Reading a minibinder interface, variant by variant

The target is bacterial 6-carboxy-5,6,7,8-tetrahydropterin synthase.

Target sequence: MYTVIKRMEVSAAHSLKLSYQSKCENLHGHNWIITVFCRSKELNSDGMVVDFSHIKQAVKEKLDHRNINEVLPFNPTAENIARWICDQIPTCFKVEVQESESNIAVYEED

Starting minibinder: GDYDDDDDYEKDEAFHRELFEEALATGSAEDVNNIADFAEDFIRRREARNAAAGRSSAALRPLRRLAARMRRAARRLQ

Modelled complex:
Amino acid sequence: MYTVIKRMEVSAAHSLKLSYQSKCENLHGHNWIITVFCRSKELNSDGMVVDFSHIKQAVKEKLDHRNINEVLPFNPTAENIARWICDQIPTCFKVEVQESESNIAVYEED
Amino acid sequence: GDYDDDDDYEKDEAFHRELFEEALATGSAEDVNNIADFAEDFIRRREARNAAAGRSSAALRPLRRLAARMRRAARRLQ
């Protein structure tokens, strides 16, 4: 089993819709640290699980320097963002979305 | 290697300026301060990266000035 891991920074803004009053409902930004985990039992014809630059492109072209509410069709919690990223990359099985030193959301496929 | 790191400080400044304008439109000092916090954190991260690579952060001066404008605007709204 081969595993590759790509860590990157995404600087973006969002606001959340919540069932209670919260500062998160106001527009705010994060310098997210996003870590994408991909794996395969076999390498492709170029000897890779997936190209690291493809992982970067799939995430950053959509999310980086964006108001995420304008580009994704769901409430953009860190958990929902993590799942969405994982769904964009065929060999991906886990995504970590770090909002701050203390706050990390993780999506992992079964 | 994997070289994928063209910084574009003009794009960075334009993005933070758009957020500043959006926050100003709400009339809320808190919204403006949230966007200032974000810009300042972005600057700190880029400065740390530049320092680790032995690069100057002089190109970040326009963004620093923008963040200072955000803070002044927030004070006027309070």

All structures and outcomes here are computed rather than measured, and real binding may differ.

Q: If we make D2Q, do we lose affinity?

A: No, predicted affinity is kept. The binder's loop residue Asp2 forms a salt bridge with target Lys6, while glutamine finds no lasting partner. That bridge appears dispensable, and the starting design remains the running best.

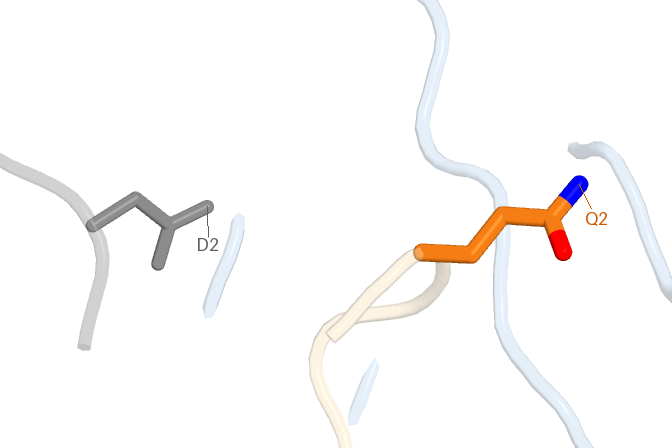
D2Q, with the old binder overlaid on the new pose, the old side chain gray and the new orange; target residues, otherwise blue, are too distant to show. The close-ups each come from a single predicted structure, whose polar contacts are dashed; only those that persist from model to model count as bonds in the text.

Q: Should D4A go into the affinity-maturation round?

A: It is optional; modelled binding seems unaffected. In this design, neither aspartate nor alanine at this loop position holds on to the target. Asp4 stays.

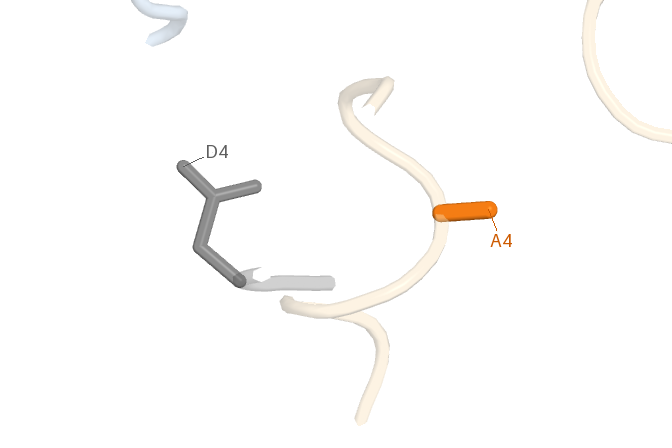
D4A, with the old binder overlaid on the new pose and no target residue nearby.

Q: What does F15Q do to affinity for the target?

A: It reduces predicted affinity. Phe15, in the binder's first helix, rests against target Ala12, His65 and Arg66, whereas glutamine keeps only His65. Other contacts shift too, but the likely cost is replacing a broad aromatic surface with a flexible, polar one.

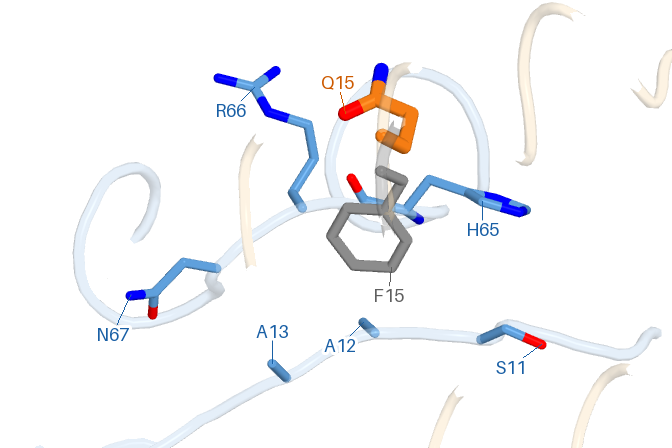
F15Q among target residues including Ala12, His65 and Arg66.

Q: Can F15L be regarded as beneficial for engagement of the target?

A: No, it is predicted to be detrimental. Leucine reaches target His65 and Arg66 but loses Ala12, as glutamine does. Hydrophobicity alone therefore seems insufficient, and the ring's size and shape probably matter. Phe15 stays.

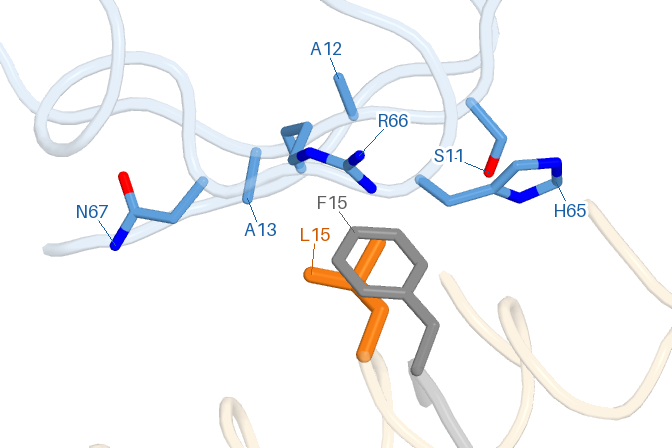
F15L beside target Ala12, His65, Arg66 and their neighbors.

Q: What should we expect from E22M for target engagement?

A: Probably no change. Methionine preserves this first-helix position's contact with target Leu27 and removes a negative charge near target Glu70. Easing that possible repulsion brings no computed advantage, so Glu22 stays.

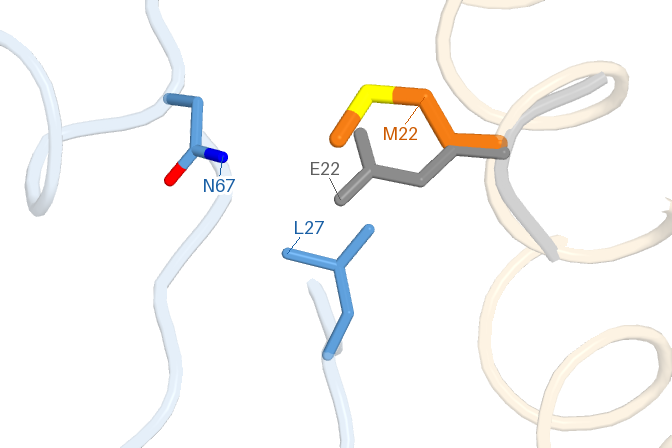
E22M with target Leu27 and Asn67.

Q: If we make D5V, do we lose affinity?

A: No, we gain a great deal of predicted affinity. In the binder's loop, Asp5 only grazes target Lys56, and Val5 only grazes target Glu9. The new packing comes from its neighbors: binder Tyr3 settles against target Arg7 and Ile33, and binder Asp4 against target Lys6. Valine favors an extended backbone and removes a charge from a very acidic stretch, which may help the loop lie along the target's strand. This variant becomes the running best.

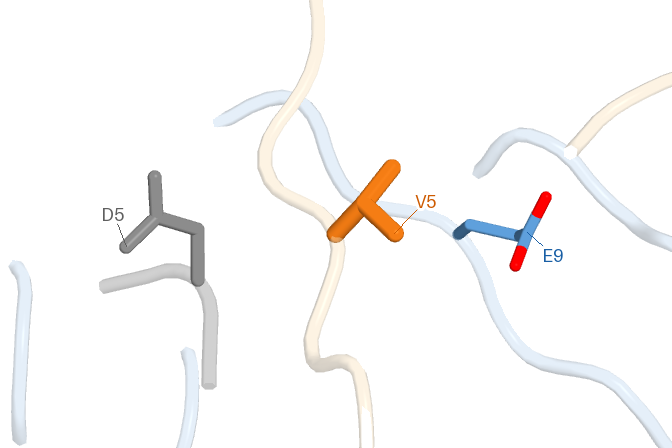
D5V near target Glu9, with the old binder overlaid on the new pose.

Q: Should G1S go into the affinity-maturation round?

A: It is optional; predicted binding holds steady. Glycine and serine at the binder's tip both make a backbone hydrogen bond to target Arg7, which needs no particular side chain. Gly1 stays.

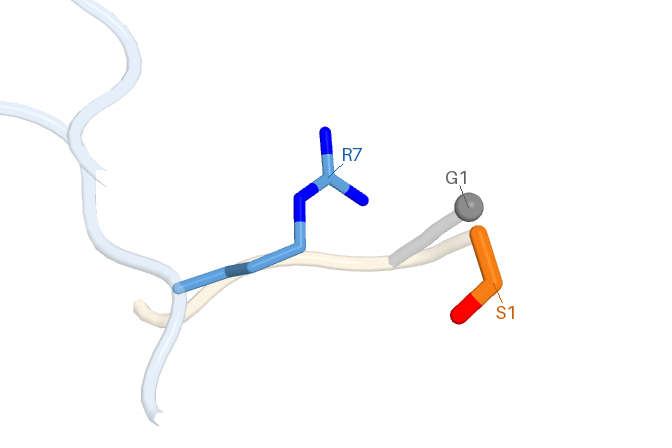
G1S with target Arg7.

Q: What does D31N do to affinity?

A: It leaves predicted affinity alone. Asp31, in the binder's second helix, brushes target Asn26, and its replacement brushes target Leu27 as well. Such light contact seems indifferent to charge, and the mutation is set aside.

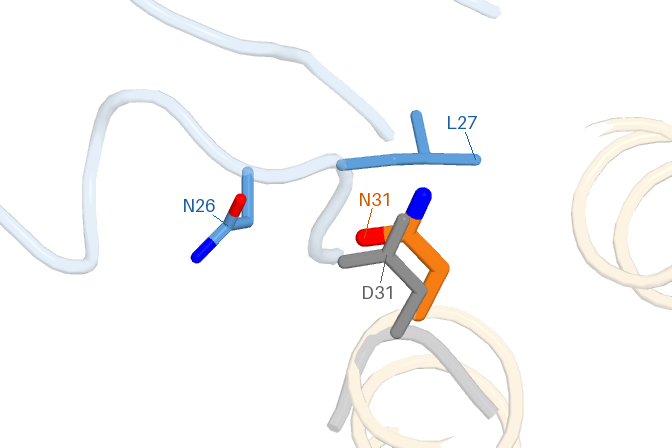
D31N with target Asn26 and Leu27.

Q: Can R45W be regarded as beneficial for engagement?

A: No, the prediction is that it hurts. Arg45, in the binder's second helix, lies against target Asn31 and hydrogen-bonds to its backbone. Tryptophan covers target Glu9, Asn31 and Ile33 but gives up that bond. Binder Asp4 also loses its packing with target Lys6 and Met8 and its backbone pairing with target Arg7, so the bulky ring may unsettle the loop. Arg45 stays.

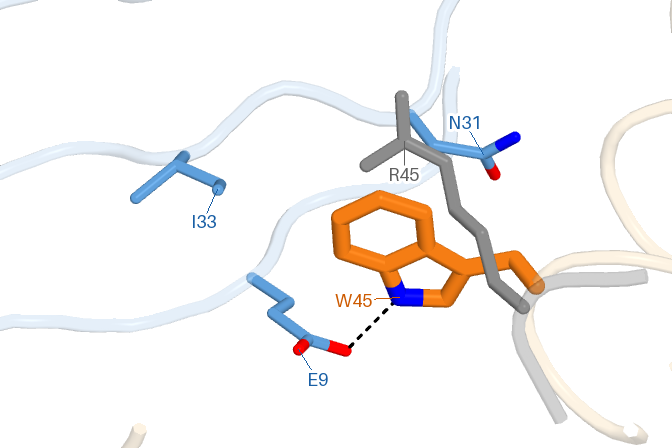
R45W with target Glu9, Asn31 and Ile33.

Q: What should we expect from Y9P for target engagement?

A: Stronger engagement is predicted. Neither residue, at the start of the binder's first helix, keeps in touch with the target. Packing appears elsewhere, between binder Val5 and target Glu9, binder Phe15 and target Ser11, and binder Glu30 and target Asn26, although binder Arg45 loses its bond to the backbone of target Asn31. Proline often suits a helix's beginning and may stiffen the junction with the loop. Y9P joins D5V in the running best.

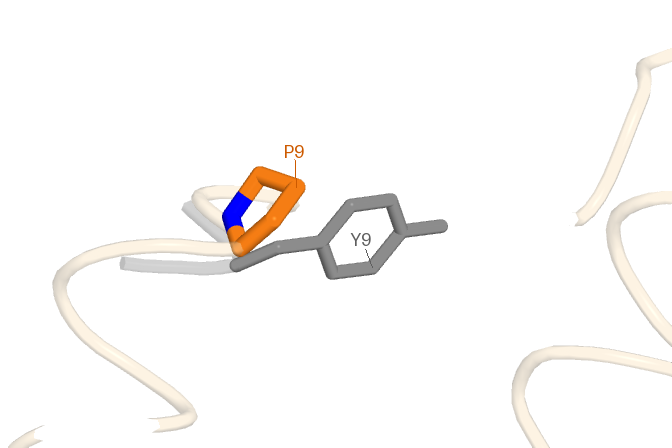
Y9P, with no target residue close enough to show.

Q: If we make G1S on this new background, do we lose affinity?

A: No, computed affinity is kept. This time serine loses the backbone hydrogen bond to target Arg7, suggesting that the binder's tip contributes little. Gly1 again stays.

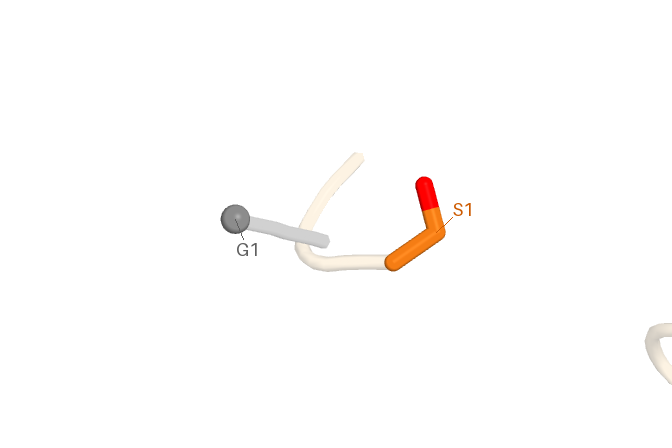
G1S, with the old binder overlaid on the new pose and no target residue nearby.

Q: Should E22P go into the affinity-maturation round?

A: No; it seems to undermine modelled binding. Binder Glu22 now hydrogen-bonds to target Asn67, while proline has no stable contact. The binder's second helix also loses contacts with target Asn26 and Leu27. Since methionine is tolerated here in the starting design, the likelier problem is proline distorting the helix from within. Glu22 stays.

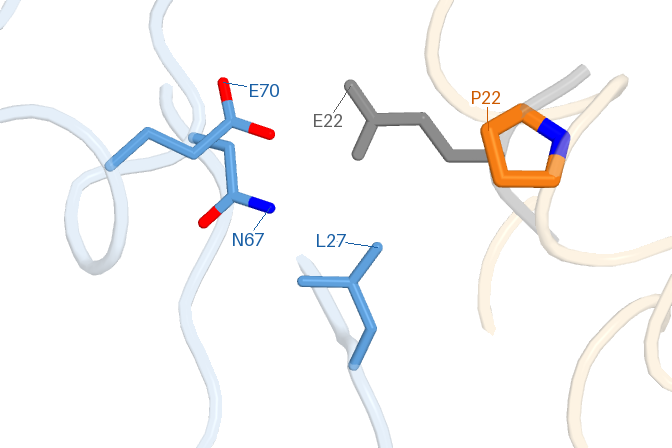
E22P with target Leu27, Asn67 and Glu70.

Q: What does K11R do to affinity?

A: It leaves expected affinity about the same. Lys11, in the binder's first helix, only skims target His65. Arginine leans on it and forms a salt bridge with target Asp64, but also brings positive charge near target Arg66. These effects may cancel, and Lys11 stays.

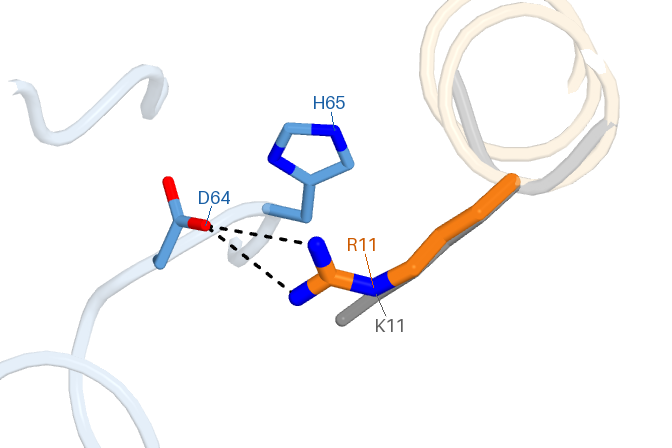
K11R with target Asp64 and His65.

Q: Can D12S be regarded as beneficial for engagement?

A: No, it is predicted to be inconsequential. Serine preserves this first-helix position's hydrogen bond to target His65, so a negative charge seems unnecessary. Some packing elsewhere disappears without evident cost, and the running best is unchanged.

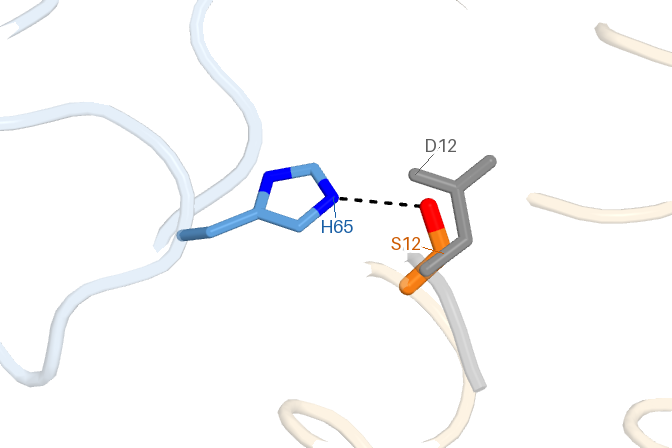
D12S with target His65.

Q: What should we expect from D4N for target engagement?

A: Weaker engagement is predicted. Binder Asp4 now forms salt bridges with target Lys6 and Lys56, sits against target Met8, and pairs its backbone with those of target Arg7 and Glu9. Asparagine, similar in shape but neutral, loses all of this and merely grazes target Lys60. The charge probably anchors the loop once it has docked, which would explain why D4A is harmless in the starting design, where this residue is unengaged. Asp4 stays.

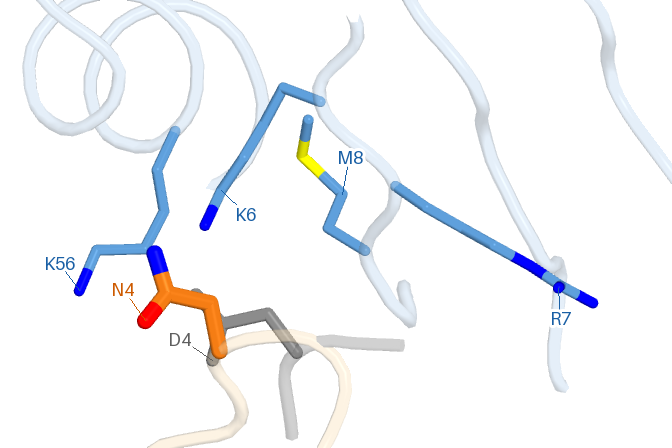
D4N with target Lys6, Arg7, Met8 and Lys56.

Q: If we make F42T, do we lose affinity?

A: No, we gain predicted affinity. Phe42, in the binder's second helix, presses against target Ser11 and Asn31, both polar. Threonine instead hydrogen-bonds to that asparagine. Some packing is lost elsewhere, but salt bridges form between binder Lys11 and target Asp64, and between binder Arg45 and target Glu9. A small polar residue seems to fit this patch better, and F42T enters the running best.

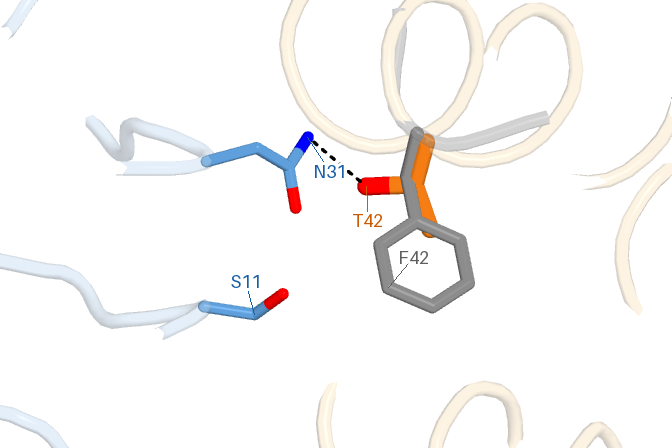
F42T with target Ser11 and Asn31.

Q: Should D6W go into the affinity-maturation round?

A: It is optional; computed binding seems unaffected. The binder's loop residue Asp6 forms salt bridges with target Lys56 and Lys60. Tryptophan instead spreads over those lysines and target Met8, Glu9, Val10 and Asp64, hydrogen-bonding to the last, while binder Glu22 and Asn34 lose hydrogen bonds. Broader packing apparently just offsets the lost polar contacts, so Asp6 stays.

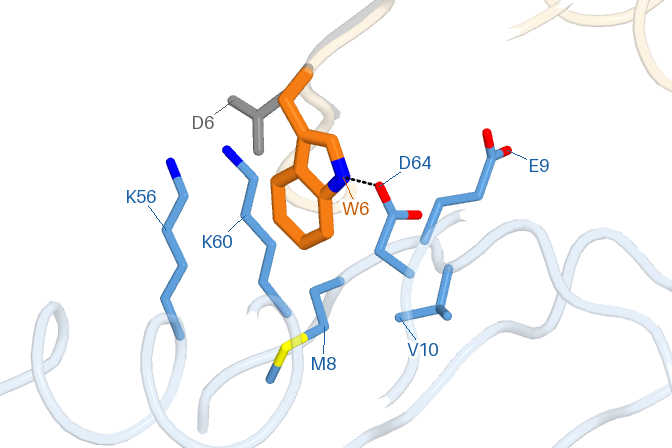
D6W with target Met8, Glu9, Val10, Lys56, Lys60 and Asp64.

The best design overall carries D5V, Y9P and F42T, and is predicted to bind far better than the start.

Final sequence: GDYDVDDDPEKDEAFHRELFEEALATGSAEDVNNIADFAEDTIRRREARNAAAGRSSAALRPLRRLAARMRRAARRLQ

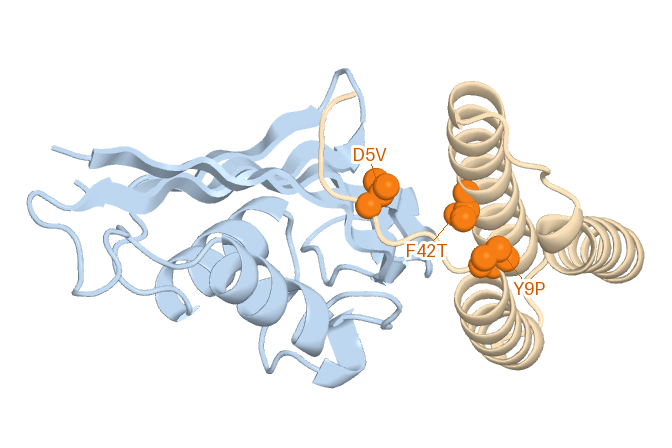
The final complex, with the target pale blue, the binder pale orange and side chains that differ from the start as orange spheres.

The predictions favor a binder whose opening loop lies along the target strand from Lys6 to Glu9. On the binder, that means valine at position 5, proline at 9, Tyr3 providing packing, and a negative charge at 4 facing target Lys6 and Lys56.

In the binder's helices, they favor an aromatic ring at 15 against target Ala12, His65 and Arg66, a small hydrogen-bonding residue at 42 beside target Asn31, and arginine at 45 near target Glu9. Binder Leu19, Ile35 and Phe38 add hydrophobic packing, and Arg46 and Arg49 also pair with target Glu9, though no variant tests them.

The predictions argue against shrinking binder Phe15, neutralizing the docked Asp4, placing tryptophan at 45 or putting proline within the helix at 22. Extra contacts alone, as with K11R and D6W, need not improve expected binding.